How does an antibody grip a surface that carries both kinds of charge? The target is an RNA-binding S4 domain protein from Hyphomicrobiales, possibly a single domain of it. At this site, lysines and arginine sit alongside glutamates and aspartates, with a few nonpolar side chains among them. Each polar group that gets buried gives up its water and needs a suitable partner in return.

The target sequence is: MTERQRLDKWLWFARVVKTRTLAARLVTDGHVRLNSQKVTTPAKPIGAGDILTIALETKVRVLRVVAPGLRRGGYPEAKLLFEELTEDDAAVTKIPLEP

The starting binder is an antibody Fv with a heavy chain (HC) and a light chain (LC): VH: DVQLQESGPSLVKPSQTLSLTCSVTGDSIANEYWSWIRKFPGNRLEYMGYVFDDEDIHYNPSLKSRISITRDTSKNQYYLDLNSVTTEDTATYYCANTSRGYWGQGTLVTVSA VL: DIVLTQSPATLSVTPGNSVSLSCRASQSVSNLLHWYQQKSHESPRLLIKYADLLASGIPSRFRGRGRGTRFRLSINSVETEDFGMYFCQQDRSSLQTFGGGTKLEIK

Predicted complex (target, then binder):
Amino acid sequence: MTERQRLDKWLWFARVVKTRTLAARLVTDGHVRLNSQKVTTPAKPIGAGDILTIALETKVRVLRVVAPGLRRGGYPEAKLLFEELTEDDAAVTKIPLEP
Amino acid sequence: DVQLQESGPSLVKPSQTLSLTCSVTGDSIANEYWSWIRKFPGNRLEYMGYVFDDEDIHYNPSLKSRISITRDTSKNQYYLDLNSVTTEDTATYYCANTSRGYWGQGTLVTVSA
Amino acid sequence: DIVLTQSPATLSVTPGNSVSLSCRASQSVSNLLHWYQQKSHESPRLLIKYADLLASGIPSRFRGRGRGTRFRLSINSVETEDFGMYFCQQDRSSLQTFGGGTKLEIK
Repeated sequence: MTERQRLDKWLWFARVVKTRTLAARLVTDGHVRLNSQKVTTPAKPIGAGDILTIALETKVRVLRVVAPGLRRGGYPEAKLLFEELTEDDAAVTKIPLEP
Repeated sequence: DVQLQESGPSLVKPSQTLSLTCSVTGDSIANEYWSWIRKFPGNRLEYMGYVFDDEDIHYNPSLKSRISITRDTSKNQYYLDLNSVTTEDTATYYCANTSRGYWGQGTLVTVSA
Repeated sequence: DIVLTQSPATLSVTPGNSVSLSCRASQSVSNLLHWYQQKSHESPRLLIKYADLLASGIPSRFRGRGRGTRFRLSINSVETEDFGMYFCQQDRSSLQTFGGGTKLEIK
């Protein structure tokens, strides 16, 4: 059984953005793809194995979700929530997570 | 293409401060984690710390009292200051973004009287 | 600190043959183990991240495997450009650490 977490909360715990509000706005503005599909619902449940493509102001990040967060800690804790991929990595090695 | 280039003195006297600059071209340093790593004679690598912004900085505990890592996004540069150096600080110093696999070419700094 | 022990220290191989390099961690690092290549007078080059994921632009003759405390880097059919130093690196703990390296040299 894989634990799921709200996308906006996870983005904040993973230190993708500085505040929970910015996380929700990033999602509602259409800057996040979940397994190659745009998601605009901040409450969208995500879990281990999901691939997020995140368009930030200066760059694109591609993250494989590893675990839900428990709190917003420092980077050494936050980095344990995801694997950092490149767009090339995602294109070559990405397999969508399917039940 | 992203490139990182270290610059600074190649020779520093004991007790002085070692100051290095990393110049980044081809991408903005904003919103990324930027590290300093050094390689001692004998090929031992040591992670020194990173900077993300003014509130998200982390240092190797063994260096905590002597190290400062800062950045200037307007110049697209980040910096290393290592205080009170000894000959044991002689190493090749690298700037790096390890999550993306970007490394500078390294600069050898010798600490000698 | 998590100590990474690489073996062998030096590995001599004739081009065209295959090799395997070992990295052992003093405690579990899960899959947070990465491999770098460094040739003389060059910067480190990321080869494998997260134990088994090829980094961008890295030839498929490189393969990583392992989890926990034991990891291997394999190179199928070594080419002349592959000679140099190979390091493993962990970032599971708050302090990243590196292995002592394996020198891959021509036999």

Numbering runs sequentially along each chain, not by an antibody convention, and residues without HC or LC belong to the target. All structures and binding outcomes here are computed, not measured. Each mutant is built on the best design so far and compared with it.

HC Ser99, in CDR-H3, only grazes target Glu84. Should HC Ser99 to Thr go into the affinity-maturation round?

Result: Yes; it is predicted to boost binding, and this mutant becomes the best design so far. HC Thr99 packs against Glu84 and hydrogen bonds to Tyr75, although LC Ser56 loses its hydrogen bond to Asp88. Threonine keeps the hydroxyl and adds a methyl group, which probably fills space that serine leaves empty.

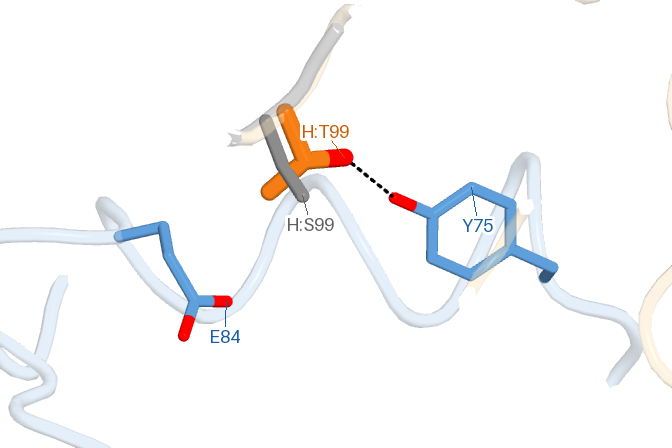
HC Ser99 to Thr beside target Tyr75 and Glu84, with the old side chain gray, the new one orange and target residues blue. In every panel, a dashed line is a polar contact in that particular model; the text goes by what most predictions agree on, which may be fewer bonds.

LC Leu53, in CDR-L2, rests against target Asp89. Does binding survive LC Leu53 to Arg intact?

Result: No, it is predicted to weaken sharply, and leucine stays. The mutant has no reliable pose from which to read contacts. Arginine looks like a natural partner for aspartate, but its long, charged side chain may not fit where a compact nonpolar one does.

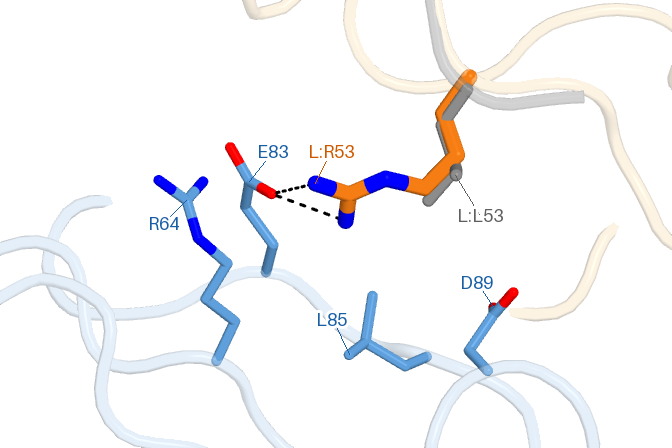
LC Leu53 to Arg, with target Arg64, Glu83, Leu85 and Asp89.

LC Asn31, in CDR-L1, hydrogen bonds to target Glu83. How is the thermodynamic favourability of binding affected by LC Asn31 to Glu?

Result: It goes down in the prediction, so asparagine is kept. LC Glu31 puts a negative charge close to Glu83. An amide can donate a hydrogen bond and an ionized carboxylate cannot, so the mutation probably trades attraction for repulsion.

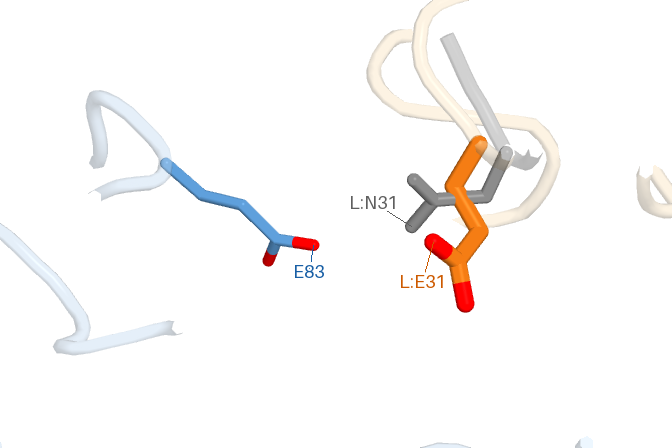
LC Asn31 to Glu, with target Glu83.

Return to LC Leu53, packed against Asp89. What would you expect if LC Leu53 to His were tested against the target?

Result: Expect weaker binding; the mutation is dropped. LC His53 packs on Glu83 and hydrogen bonds to it, but the packing on Asp89 is gone, and HC Tyr50 no longer packs on Tyr75. A new hydrogen bond need not pay for what is lost. Both polar replacements fare worse than leucine, suggesting that its shape and nonpolar surface suit this spot.

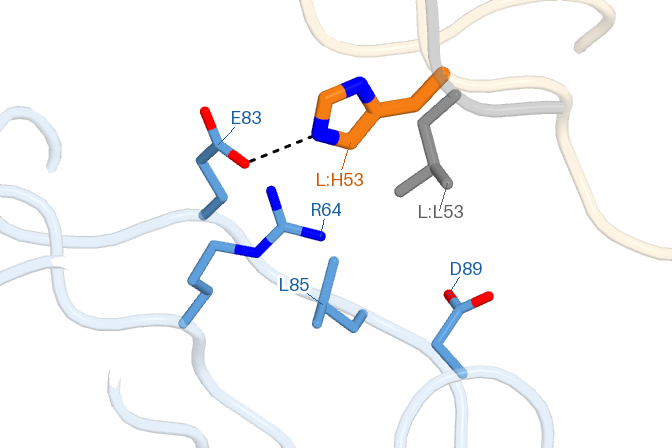
LC Leu53 to His, with target Arg64, Glu83, Leu85 and Asp89.

LC Asp91, in CDR-L3, makes a backbone hydrogen bond with target Lys79. Does LC Asp91 to Asn belong in the affinity-maturation round?

Result: No; it is predicted to undermine binding. The backbone hydrogen bond persists, so the contacts do not explain the loss. Since asparagine is nearly the same size as aspartate, one inference is that the negative charge helps, perhaps by attracting Lys79.

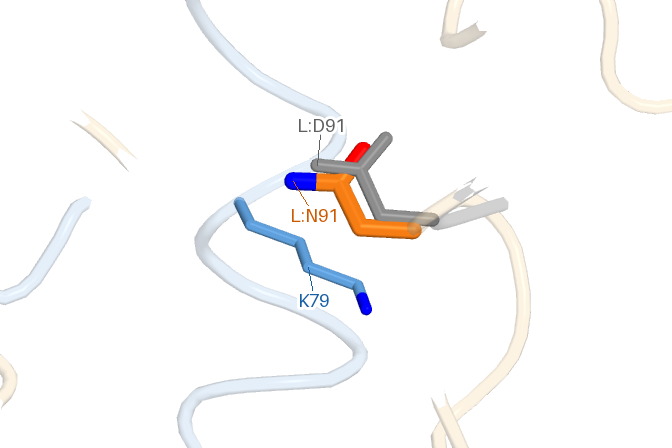
LC Asp91 to Asn, with target Lys79.

Next door, LC Arg92 packs on Leu80, in a target helix. Does binding come through LC Arg92 to Gln intact?

Result: No, predicted binding weakens greatly, and arginine stays. No dependable pose emerges. Arginine has a long hydrocarbon stem that can lie against a leucine, and glutamine may be too short to do the same, though the lost charge could also matter.

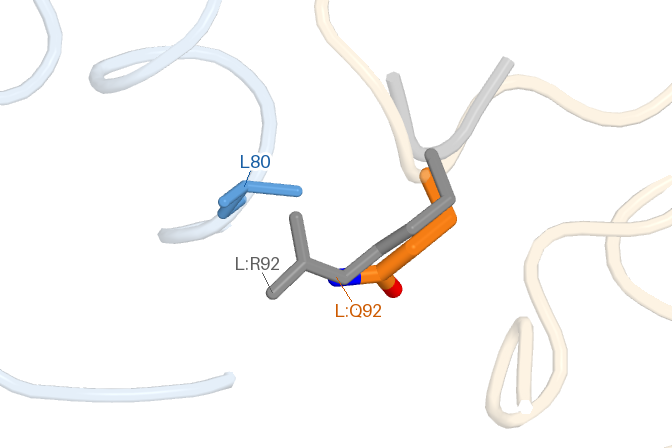
LC Arg92 to Gln, with target Leu80.

HC Asp53, in CDR-H2, forms a salt bridge with target Lys18. How does HC Asp53 to Glu affect the favourability of binding?

Result: It is essentially unaffected in the prediction, and the best design so far keeps its aspartate. HC Glu53 makes no lasting contact with the target. Either this particular salt bridge is worth little, or a negative charge nearby serves about as well.

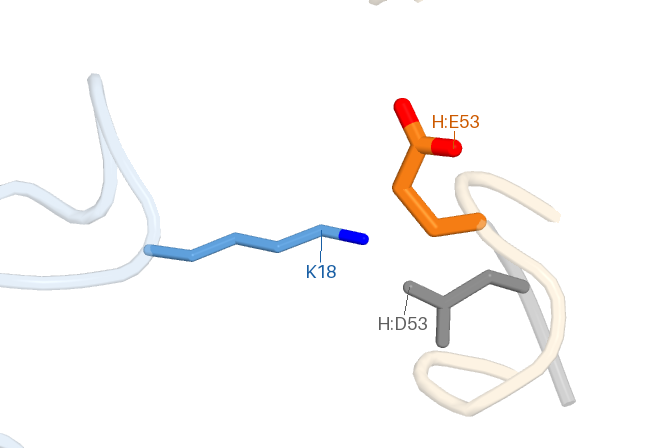
HC Asp53 to Glu, with target Lys18.

LC Ser94, in CDR-L3, packs on target Pro76. What would you expect from LC Ser94 to Ile?

Result: Expect roughly unchanged binding; the mutation is not carried forward. LC Ile94 also packs on Pro76, and the hydrogen bond from LC Ser56 to Asp88 returns. The position seems to tolerate extra nonpolar bulk without rewarding it.

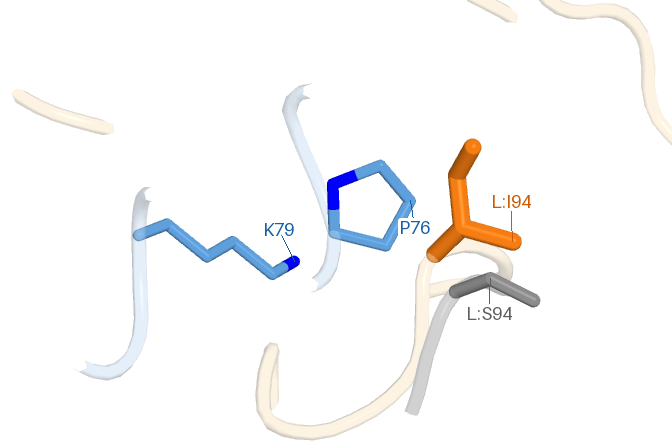
LC Ser94 to Ile, with target Pro76 and Lys79.

Consider again LC Arg92, lying against Leu80. Should LC Arg92 to Glu go into the affinity-maturation round?

Result: No; it is predicted to undermine binding severely. The mutant cannot be placed on the target with confidence. Neutral glutamine also does very badly, so the new negative charge need not be the cause. What both lack is arginine's reach and positive charge, and these mutants cannot separate the two.

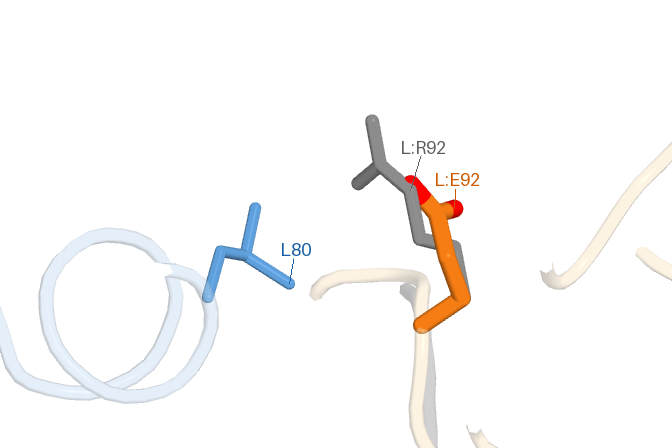
LC Arg92 to Glu, with target Leu80.

LC Asp91 has its backbone hydrogen bond with Lys79. Does binding survive LC Asp91 to Tyr intact?

Result: No, it is predicted to weaken drastically, and the mutation is set aside. The pose becomes uncertain. Tyrosine removes the charge, as asparagine does, and adds a large ring, so crowding may account for the heavier penalty.

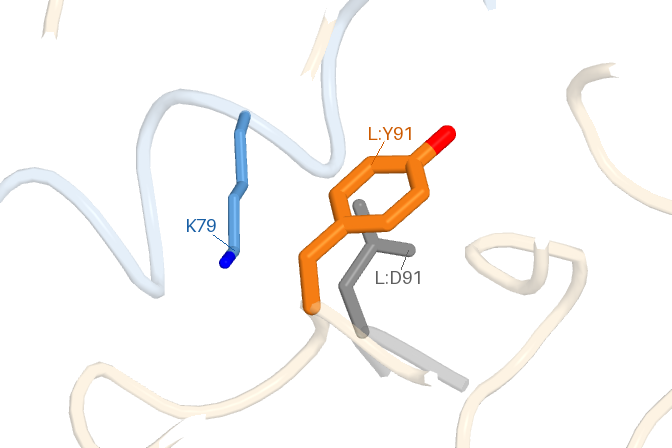
LC Asp91 to Tyr, with target Lys79.

Back in CDR-H2, HC Asp53 pairs with Lys18. What does HC Asp53 to Thr do to the favourability of binding?

Result: It goes down in the prediction, so aspartate remains. HC Thr53 holds no steady contact with the target. Glutamate loses the salt bridge too, yet at no clear cost. The comparison suggests that negative charge near this basic patch matters more than the exact pairing.

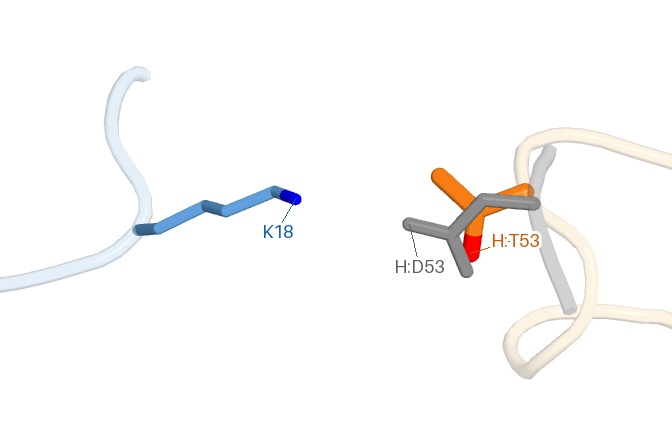
HC Asp53 to Thr, with target Lys18.

Take LC Asp91 again, hydrogen bonded through the backbone to Lys79. What would you expect if LC Asp91 to Trp were applied?

Result: Expect much weaker binding; aspartate is retained. As with tyrosine, there is no trustworthy pose. A backbone contact does not make the side chain dispensable, probably because a bulky one can disturb the loop that presents that backbone.

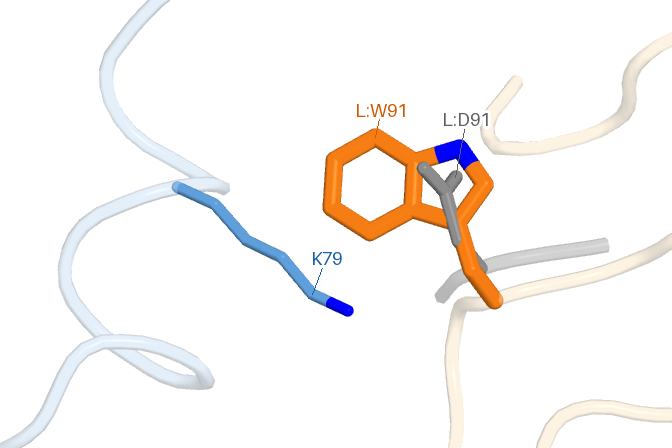
LC Asp91 to Trp, laid onto the earlier design's pose, with target Lys79.

LC Leu32, in CDR-L1, just brushes target Leu80. Is LC Leu32 to Ser one for the affinity-maturation round?

Result: No; it is predicted to damage binding badly. The complex no longer has a convincing pose. So light a contact hardly explains so large a loss, but the bulk of leucine may fill space or support neighbouring loops in a way serine cannot.

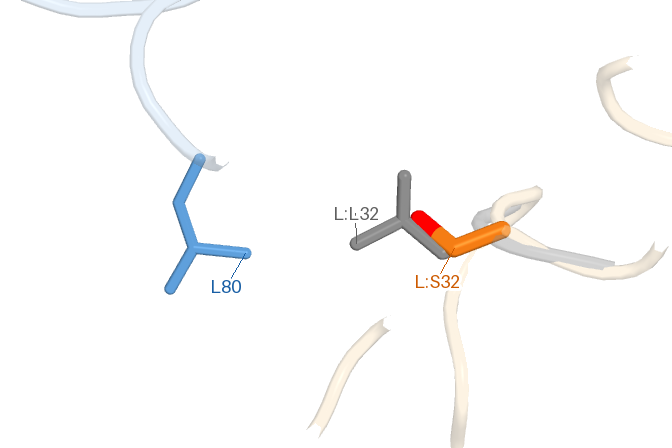
LC Leu32 to Ser, with target Leu80.

LC Ser93, in CDR-L3, also makes a backbone hydrogen bond with Lys79. Does binding survive LC Ser93 to Gly intact?

Result: Yes, it is predicted to stay about the same, and with no clear gain serine is kept. LC Gly93 preserves the backbone hydrogen bond, and LC Asp91 gains a salt bridge with Lys79. Here the side chain appears to contribute little.

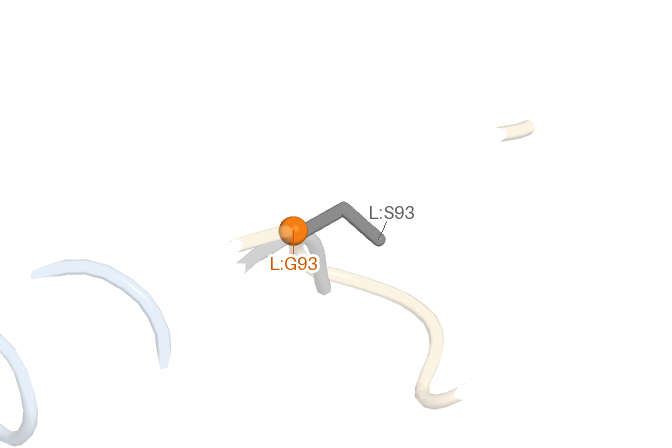
LC Ser93 to Gly, with no target residue close enough to be drawn.

HC Asn31, in CDR-H1, makes only glancing contact with target Lys59. How is the favourability of binding affected by HC Asn31 to Asp?

Result: It goes up in the prediction, and this mutant, which also carries HC Thr99, becomes the best design so far. HC Asp31 still only grazes Lys59, so direct contacts do not explain the gain. Longer-range attraction to Lys59 and Lys18 is a plausible reason.

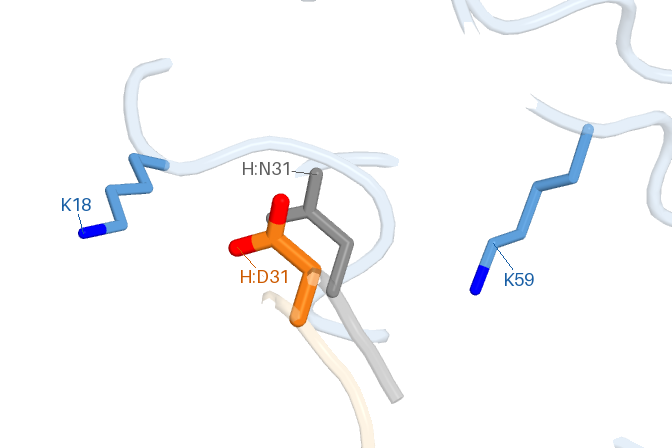
HC Asn31 to Asp, with target Lys18 and Lys59.

LC Leu32 still has only its light touch on Leu80. What would you expect if LC Leu32 to Arg were tested against the target?

Result: Expect much stronger binding; this is now the best design so far. LC Arg32 packs on Lys79 and Leu80 and hydrogen bonds to the backbone of Lys79 and Phe82. Its stem probably supplies the bulk that serine lacks, while its guanidinium tip reaches backbone carbonyls, to which leucine's side chain cannot bond.

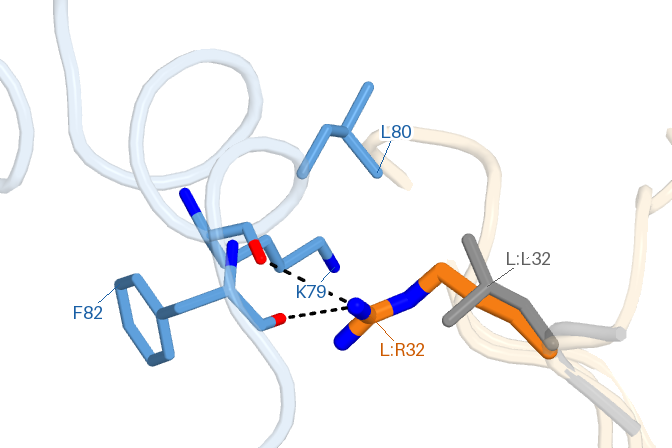
LC Leu32 to Arg, with target Lys79, Leu80 and Phe82.

With HC Asp31 and LC Arg32 now present, LC Asp91 still makes its backbone hydrogen bond with Lys79. Should LC Asp91 to Tyr go into the affinity-maturation round on this background?

Result: No; it is again predicted to undermine binding severely, and aspartate stays. The pose is once more unreliable. Gains elsewhere do not rescue the ring, which supports the inference that this position needs a small acidic residue.

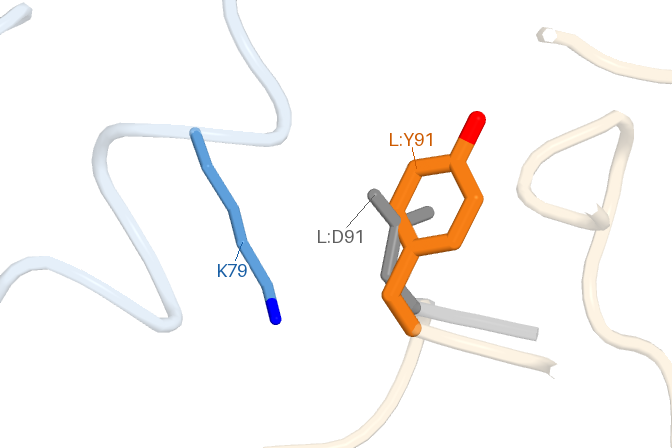
LC Asp91 to Tyr, with target Lys79.

The best design overall combines HC Ser99 to Thr, HC Asn31 to Asp and LC Leu32 to Arg: VH: DVQLQESGPSLVKPSQTLSLTCSVTGDSIADEYWSWIRKFPGNRLEYMGYVFDDEDIHYNPSLKSRISITRDTSKNQYYLDLNSVTTEDTATYYCANTTRGYWGQGTLVTVSA VL: DIVLTQSPATLSVTPGNSVSLSCRASQSVSNRLHWYQQKSHESPRLLIKYADLLASGIPSRFRGRGRGTRFRLSINSVETEDFGMYFCQQDRSSLQTFGGGTKLEIK

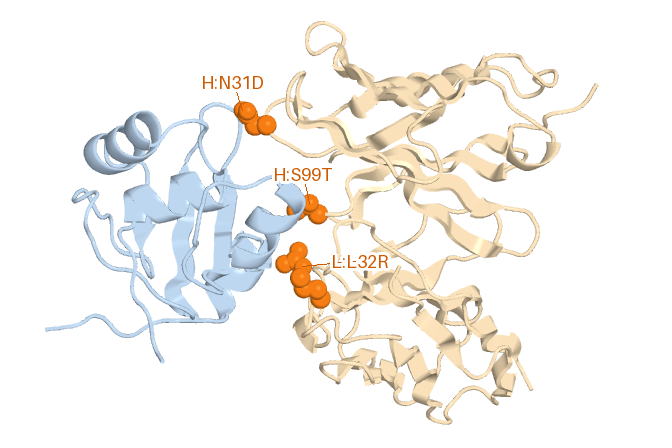
The whole final complex, with the target pale blue, the binder pale orange and side chains that differ from the start as orange spheres.

This design is predicted to bind far better than the start, with a confidently modelled interface. In it, HC Asp31 hydrogen bonds to Thr58, HC Arg100 forms a salt bridge with Glu84, and LC Ser56 again reaches Asp88. HC Thr99 still packs on Glu84, but without its hydrogen bond to Tyr75.

So what does this target want? Around Lys79, Leu80 and Phe82, the predictions favor arginine at LC 32 for packing and backbone hydrogen bonds, arginine at LC 92 to lie against Leu80, and aspartate at LC 91. Toward the basic patch of Arg15, Lys18 and Lys59, they favor negative charge at HC 31 and HC 53. Along the acidic stretch from Glu83 to Asp89, they favor threonine at HC 99, a hydrogen-bond donor at LC 31 and leucine at LC 53.

The modelled interface also includes salt bridges from HC Glu32, HC Asp56 and LC Lys49, and packing by HC Tyr33, HC Tyr50 and LC Tyr50, none of them probed by mutation. LC 93 and LC 94 tolerate the changes tried. The predictions argue against aromatic bulk or lost charge at LC 91, shrinking LC 32, replacing LC Arg92, neutralizing HC 53, putting arginine or histidine at LC 53, and setting a carboxylate beside Glu83.